The target is a RyR domain-containing protein from Bacteroidales.

Target sequence: MKNIDLSKLMLPLELEELKELMAEEVHDTWAASRISEGWRYGTERNDQFKTHPCLVSYNELPEYEKEYDRRTALNTLRLIMDCGFEIKKIR

Starting minibinder: GEQVFVIRDPGNNSDQRDRLLDKLADAAKDSPNDASVFLFEEILEALKEEGKKSDDGLFVFEIRFRS

Structure prediction before any mutation:
Amino acid sequence: MKNIDLSKLMLPLELEELKELMAEEVHDTWAASRISEGWRYGTERNDQFKTHPCLVSYNELPEYEKEYDRRTALNTLRLIMDCGFEIKKIR
Amino acid sequence: GEQVFVIRDPGNNSDQRDRLLDKLADAAKDSPNDASVFLFEEILEALKEEGKKSDDGLFVFEIRFRS
């Protein structure tokens, strides 16, 4: 008999789309903040020279970096819904 | 095109909004990375600036994405 943890079920398609959009926004906001502080792309992170390999577009990130952002977005969506709010795509 | 999502408070319950704000503030404080902080701050700003009532009188706010 399989035990199913309902908290791990996939979101409806509309919320999966929202999760992806939020993950991209999280990345873009972080990147913009780093760039405003003088950081730039570099193949390795270097705090002295302010380089970071993730200062690329969201679509250029490795999947494991995208998944980190997606988890952040998912946790935020769960907090919103746990507080009794409804989320709906309207456009 | 632009994608728009609406977050609705169907009960118009200020306790639920306050609870959400508290939970978001706690999550931002305890977050281990800067990306989480940016997302929580964006949601907090949306909650503070303006909701608009829908035609049924519920408090709502919109999150817009360009894609």

All structures and effects on binding described here come from computational prediction, not laboratory measurement.

## Round 1: Val4 and Phe65

The binder's Val4 changes to Glu and Phe65 to Leu. Val4 pairs its backbone with target Ile90 and Arg91, while Phe65 rests on target Leu18, Leu21 and Met22. These replacements are predicted to weaken binding, so the starting design remains the reference, the best so far. The variant has no reliable pose. Poorer strand pairing or thinner hydrophobic cover could be responsible.

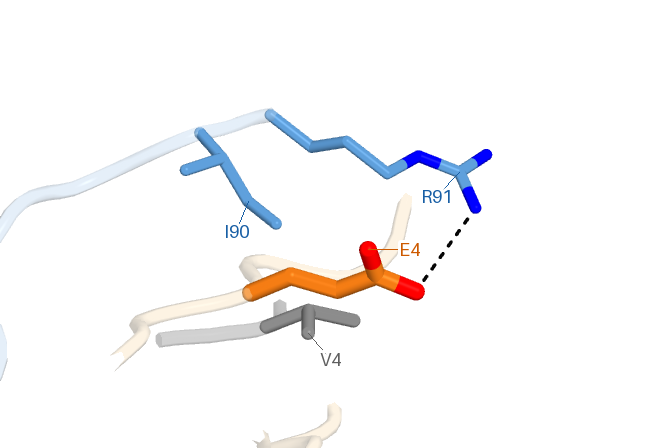
Val4 to Glu beside target Ile90 and Arg91, with the old side chain gray, the new one orange and target residues blue. Here and below, any dashes link polar atoms that lie close in one sampled model; the discussion ignores those that don't recur across predictions.

## Round 2: Leu20, Phe38 and Phe65

Leu20 changes to Ile, Phe38 to Met and Phe65 to Ala. On the target, Leu20 touches Leu79, Ile80, Cys83 and Phe85; Phe38 touches Thr29, Trp30 and Ser33; and Phe65 covers Leu18, Leu21 and Met22. Predicted affinity decreases relative to the reference, which stays. The pose is uncertain, and losing the Phe65 ring is only one possible cause.

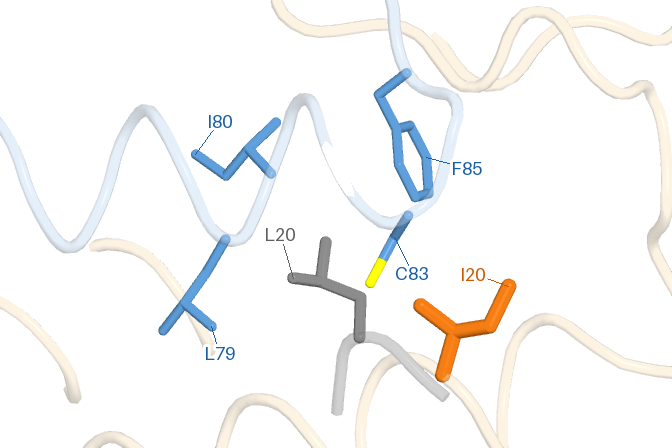
Leu20 to Ile, overlaid on the reference pose, with target Leu79, Ile80, Cys83 and Phe85.

## Round 3: Phe5, Arg8 and Ser36

Phe5 changes to Met, Arg8 to Lys and Ser36 to Asp. Phe5 lies against target Leu18, Leu21 and Lys89, Arg8 pairs its backbone with target Glu86, and Ser36 hydrogen-bonds to target Thr72. The computed verdict is unfavorable, and the set is dropped. With no dependable pose, a lost ring cannot be told apart from a badly placed charge as the cause.

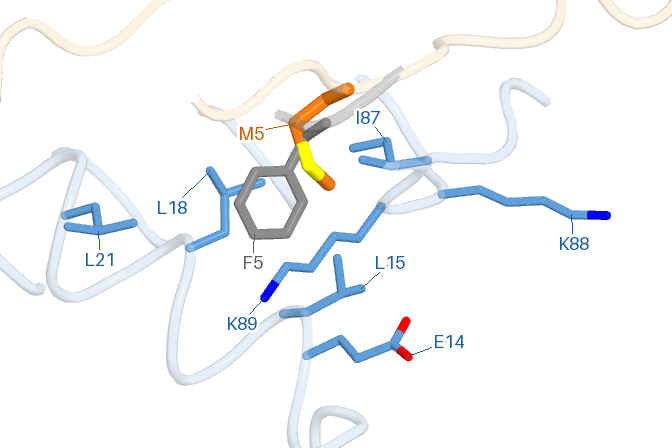
Phe5 to Met among target Leu18, Leu21, Ile87 and Lys89.

## Round 4: Phe5

Phe5 to Gly removes the side chain that meets target Leu18, Leu21 and Lys89. The predicted result is a decline in binding, and Phe5 stays. No clear pose emerges. Glycine probably leaves the leucines uncovered and loosens the binder's first strand.

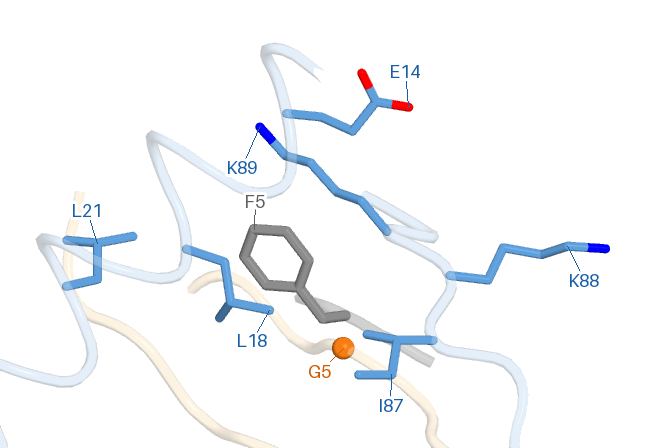
Phe5 to Gly near target Leu18, Leu21 and Lys89.

## Round 5: Asn33

Asn33, a loop residue that touches and hydrogen-bonds to target Tyr68, changes to Thr. The variant is expected to bind about as well as the reference and is not kept. Threonine still touches the tyrosine but lacks the hydrogen bond, which apparently contributes little.

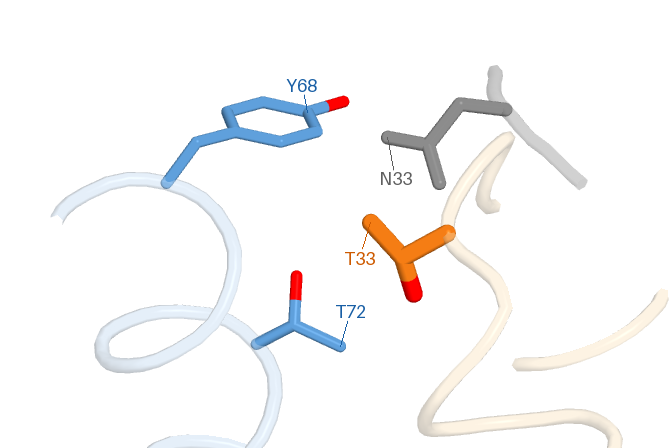
Asn33 to Thr with target Tyr68 and Thr72.

## Round 6: Phe5 and Val6

Phe5 and Val6 both change to Ile. Phe5 contacts target Leu18, Leu21 and Lys89, while Val6 pairs with the backbone of target Lys88 and touches Ile90. The pair weakens modelled binding and is discarded. The pose is unresolved. Every variant lacking Phe5 has fared worse, suggesting that its flat ring matters, although Ile6 may contribute here.

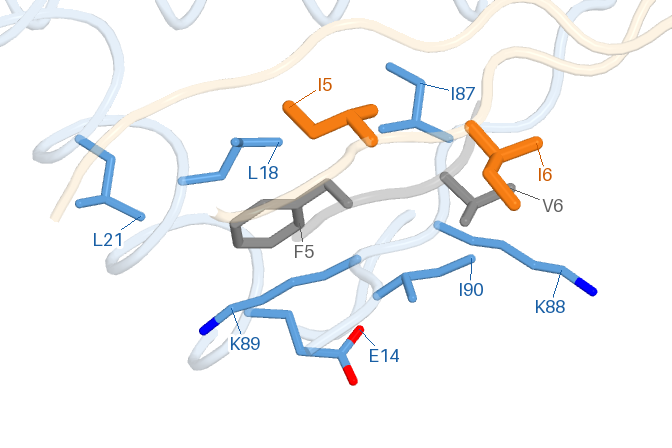
Phe5 to Ile and Val6 to Ile with target Leu18, Leu21, Lys88, Lys89 and Ile90.

## Round 7: Asn33

Asn33 to Phe again replaces the hydrogen-bond partner of target Tyr68. Predicted affinity is roughly maintained, and the reference stands. The ring rests against the tyrosine without evident gain, so this loop position seems tolerant of both size and polarity.

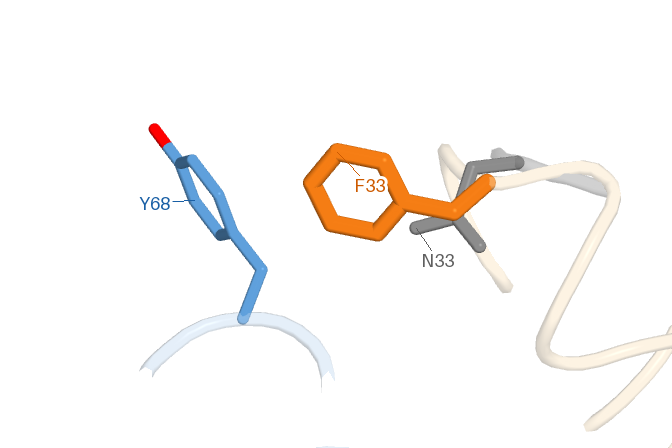
Asn33 to Phe beside target Tyr68.

## Round 8: Val4

Val4, which pairs with and leans on target Ile90 and Arg91, changes to Met. The binding prediction is unfavorable, so valine stays. No trustworthy pose is found. Methionine, like glutamate earlier, has a backbone that could make the same hydrogen bonds, but both lack the β-branching that probably helps valine hold the strand extended.

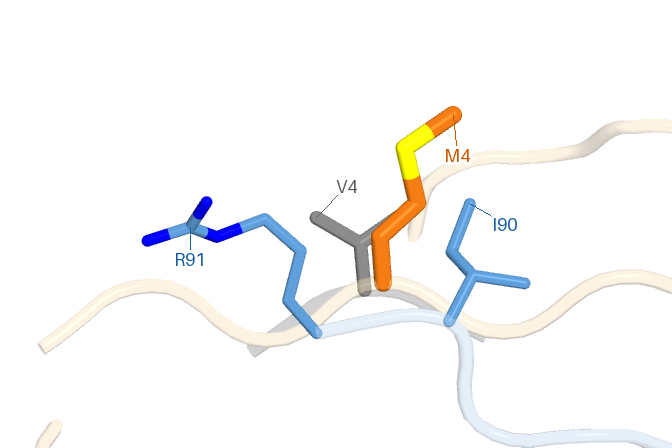
Val4 to Met with target Ile90 and Arg91.

## Round 9: Glu62

Glu62, on the binder's third strand, only grazes target Ile90 and changes to Tyr. The model gives no real shift in binding, and the reference is unchanged. Tyrosine lies more fully against Ile90, but this contact, presumably peripheral, brings no net benefit.

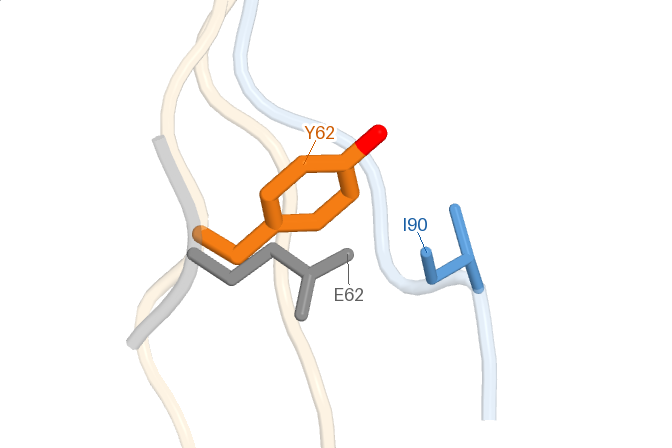
Glu62 to Tyr beside target Ile90.

## Round 10: Ile7 and Asp9

Ile7 changes to Val and Asp9 to Ser. Ile7 touches target Ile80, Phe85 and Ile87, and Asp9 also meets Phe85. The variant is expected to surpass the reference, and takes its place. Val7 gives up Ile80 but keeps its other partners, and Ser9 stays on Phe85. Binder Phe5 now reaches target Ile87, and binder Gln16 hydrogen-bonds to the backbone of target Cys83 and Gly84. Smaller side chains may let the binder settle closer, though neither replacement is tested alone.

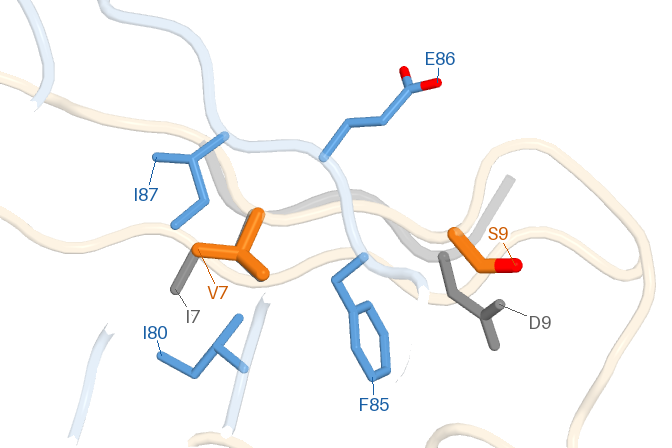
Ile7 to Val and Asp9 to Ser with target Ile80, Phe85, Glu86 and Ile87.

## Round 11: Gln3

Gln3, which touches target Leu21 and hydrogen-bonds to Lys89, changes to Glu. This leaves predicted binding much as it is and is not adopted. Glu3 keeps Leu21, loses the hydrogen bond and sits near the like charge of target Glu17. Both costs seem minor, perhaps because water screens this end of the strand.

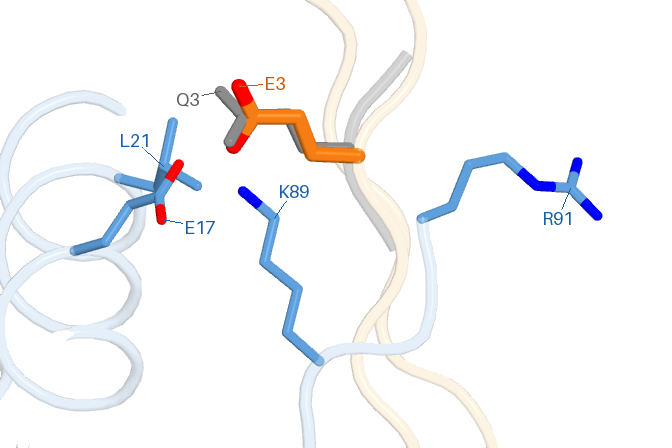
Gln3 to Glu with target Glu17, Leu21, Lys89 and Arg91.

## Round 12: Pro10, Asn33 and Ala35

Pro10 changes to Leu, Asn33 to Asp and Ala35 to Gly. In the present reference, Pro10 touches target Glu86, Asn33 has no lasting contact, and Ala35 meets target Trp30. Computed affinity increases, and this variant becomes the reference. Leu10 lies along target Gly84, Phe85 and Glu86 and forms a backbone hydrogen bond with Gly84, while Asp33 and Gly35 only brush the target. Unlike proline, leucine has a backbone NH to donate, so longer strand pairing is a plausible explanation, though not an isolated one.

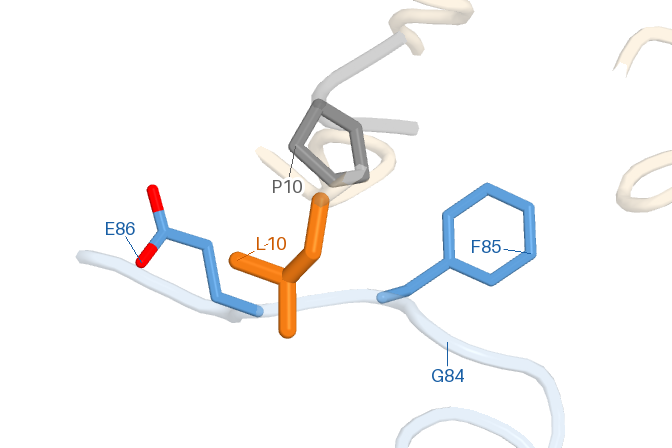
Pro10 to Leu with target Gly84, Phe85 and Glu86.

## Round 13: Val7, Arg17 and Gly35

Val7 changes to Lys, Arg17 to Tyr and Gly35 to Trp. On the target, Val7 sits against Phe85 and Ile87, Arg17 grazes Phe85, and Gly35 skims Val26, Thr29 and Trp30. The predicted verdict is strongly unfavorable, and all three are dropped. No convincing pose remains. Lysine may bury a charge among hydrophobic residues, and tryptophan may crowd the target's helix.

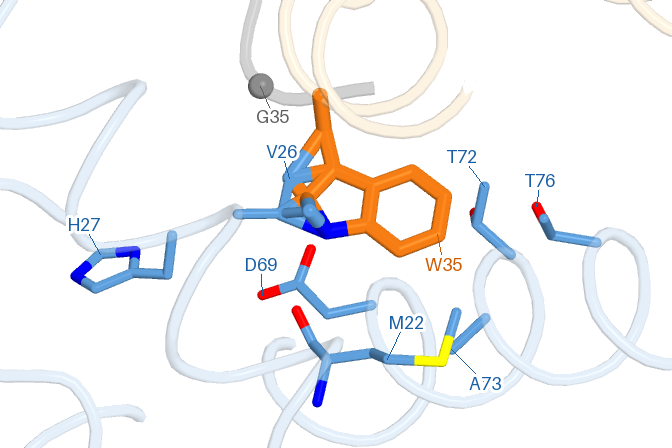
Gly35 to Trp near target Met22, Val26, Thr72 and Ala73.

## Round 14: Leu10, Arg17 and Lys23

Leu10 changes to Lys, Arg17 to Pro and Lys23 to Ala. Leu10 runs along target Gly84 to Glu86, Arg17 lightly touches target Phe85, and Lys23 meets target Leu79 and Cys83. Together they produce little shift in modelled binding, so the reference holds. Pro17 still grazes Phe85, and Ala23 keeps only Leu79. Lys10 preserves leucine's contacts, including the Gly84 hydrogen bond, suggesting that the backbone matters more here than the side chain.

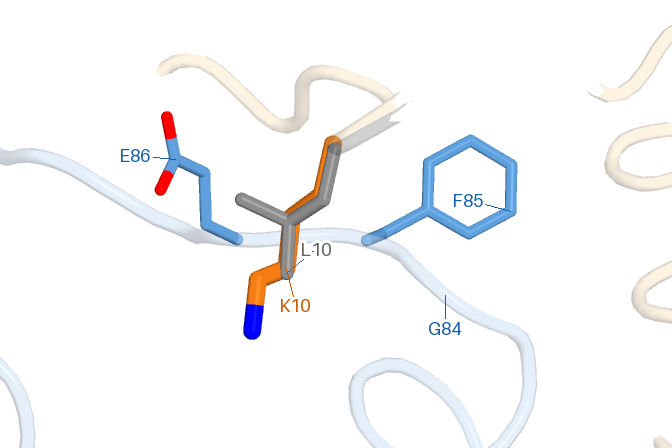
Leu10 to Lys with target Gly84, Phe85 and Glu86.

## Round 15: Asp34, Phe38 and Phe61

Asp34 changes to Glu, Phe38 to Ala and Phe61 to Glu. Asp34 hydrogen-bonds to target Ser33 near the like-charged Glu37, Phe38 covers target Glu25 and Thr29, and Phe61 touches target Phe85. The variant is expected to fall short of the reference and is set aside. Glu34 forms a salt bridge with target Arg34, but Ala38 keeps only Thr29, Glu61 loses steady contact, and packing thins along the first strand. Losing both rings probably outweighs the new ion pair.

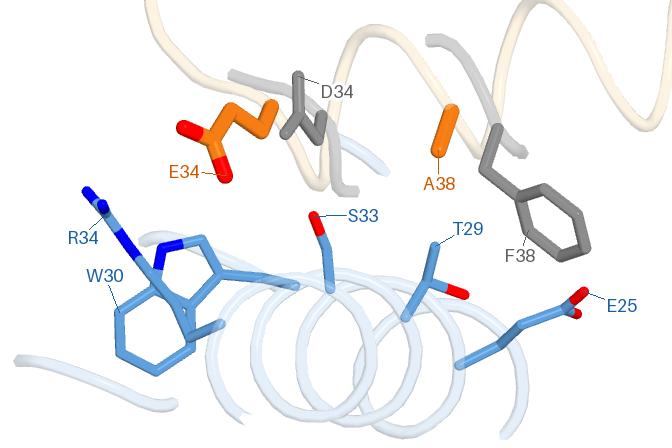
Asp34 to Glu and Phe38 to Ala with target Glu25, Thr29, Ser33 and Arg34.

## Round 16: Glu42

Glu42, on the binder's second helix near target Glu25, changes to Lys. This greatly strengthens predicted binding and sets a new reference. Lys42 lies against Glu25 and forms a salt bridge with it, while binder Ile63 gains contact with target Leu18. The benefit belongs to this one replacement, most likely because it turns repulsion into attraction.

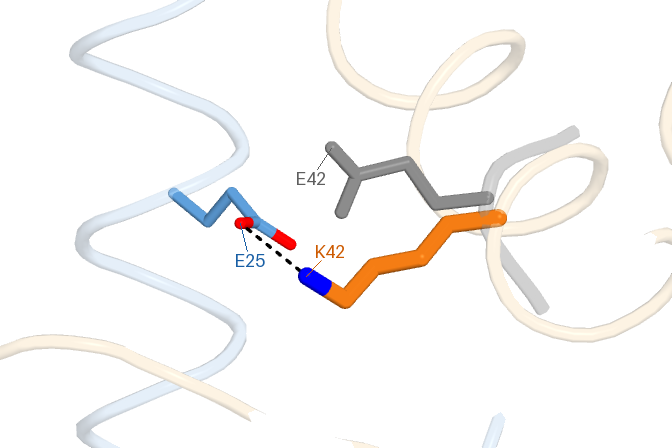
Glu42 to Lys beside target Glu25.

## Round 17: Val6, Lys23 and Ser36

Val6 changes to Leu, Lys23 to Ala and Ser36 to Ala. On the target, Val6 pairs with Lys88 and touches Ile90, Lys23 meets Leu79 and Cys83, and Ser36 now only brushes Val26 and Thr72. Predicted affinity increases, and all three are kept. Leu6 retains the backbone pairing and Ile90, Ala23 retains Leu79, and Ala36 skims Thr72. Nearby, binder Phe59 takes over from Phe61 against target Phe85. The contacts do not clearly explain the gain, though alanine may steady the binder's helices.

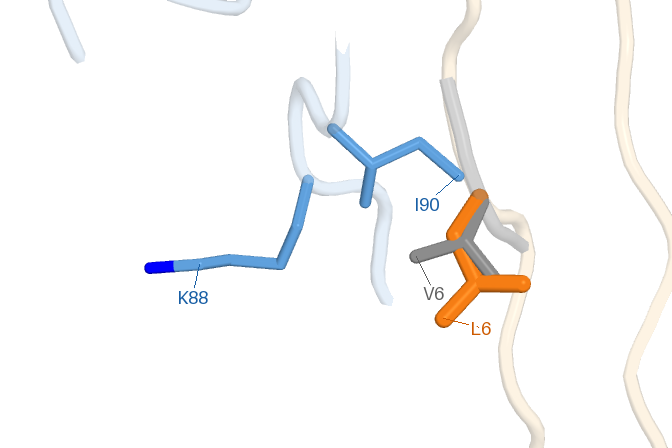
Val6 to Leu with target Lys88 and Ile90.

## What the target wants

The best design carries the replacements from rounds 10, 12, 16 and 17. Its modelled interface is confident, and it is predicted to bind far better than the start.

Final sequence: GEQVFLVRSLGNNSDQRDRLLDALADAAKDSPDDGAVFLFEKILEALKEEGKKSDDGLFVFEIRFRS

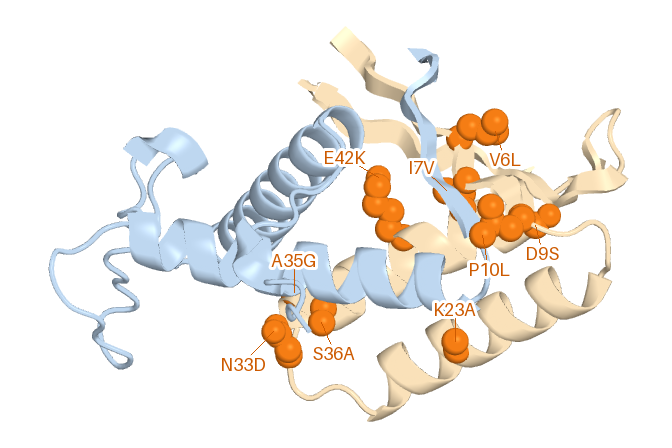
The final complex, with the target pale blue, the binder pale orange and side chains that differ from the start as orange spheres.

The predictions favor a binder strand, from position 4 to 10, that pairs with the target's backbone from Arg91 to Gly84. Along it they favor valine at 4, phenylalanine at 5 over the target's leucines, compact residues at 7 and 9, and a residue with a free backbone NH at 10.

Hydrophobic side chains cover the neighboring helices. Binder Leu20 meets target Ile80, Cys83 and Phe85; binder Phe38 and Leu39 sit around target Val26; and binder Phe65 joins Phe5 on target Leu18 and Leu21. The clearest computed gain comes from a positive charge at binder position 42, facing target Glu25. Binder positions 3, 33 and 62 appear tolerant.

The predictions argue against an acid at 42, removing the ring at 5, or putting a long unbranched residue at 4. Less certainly, since these replacements come only in combination, they discourage a charge at 7, bulk at 35 and loss of the rings at 38 and 65.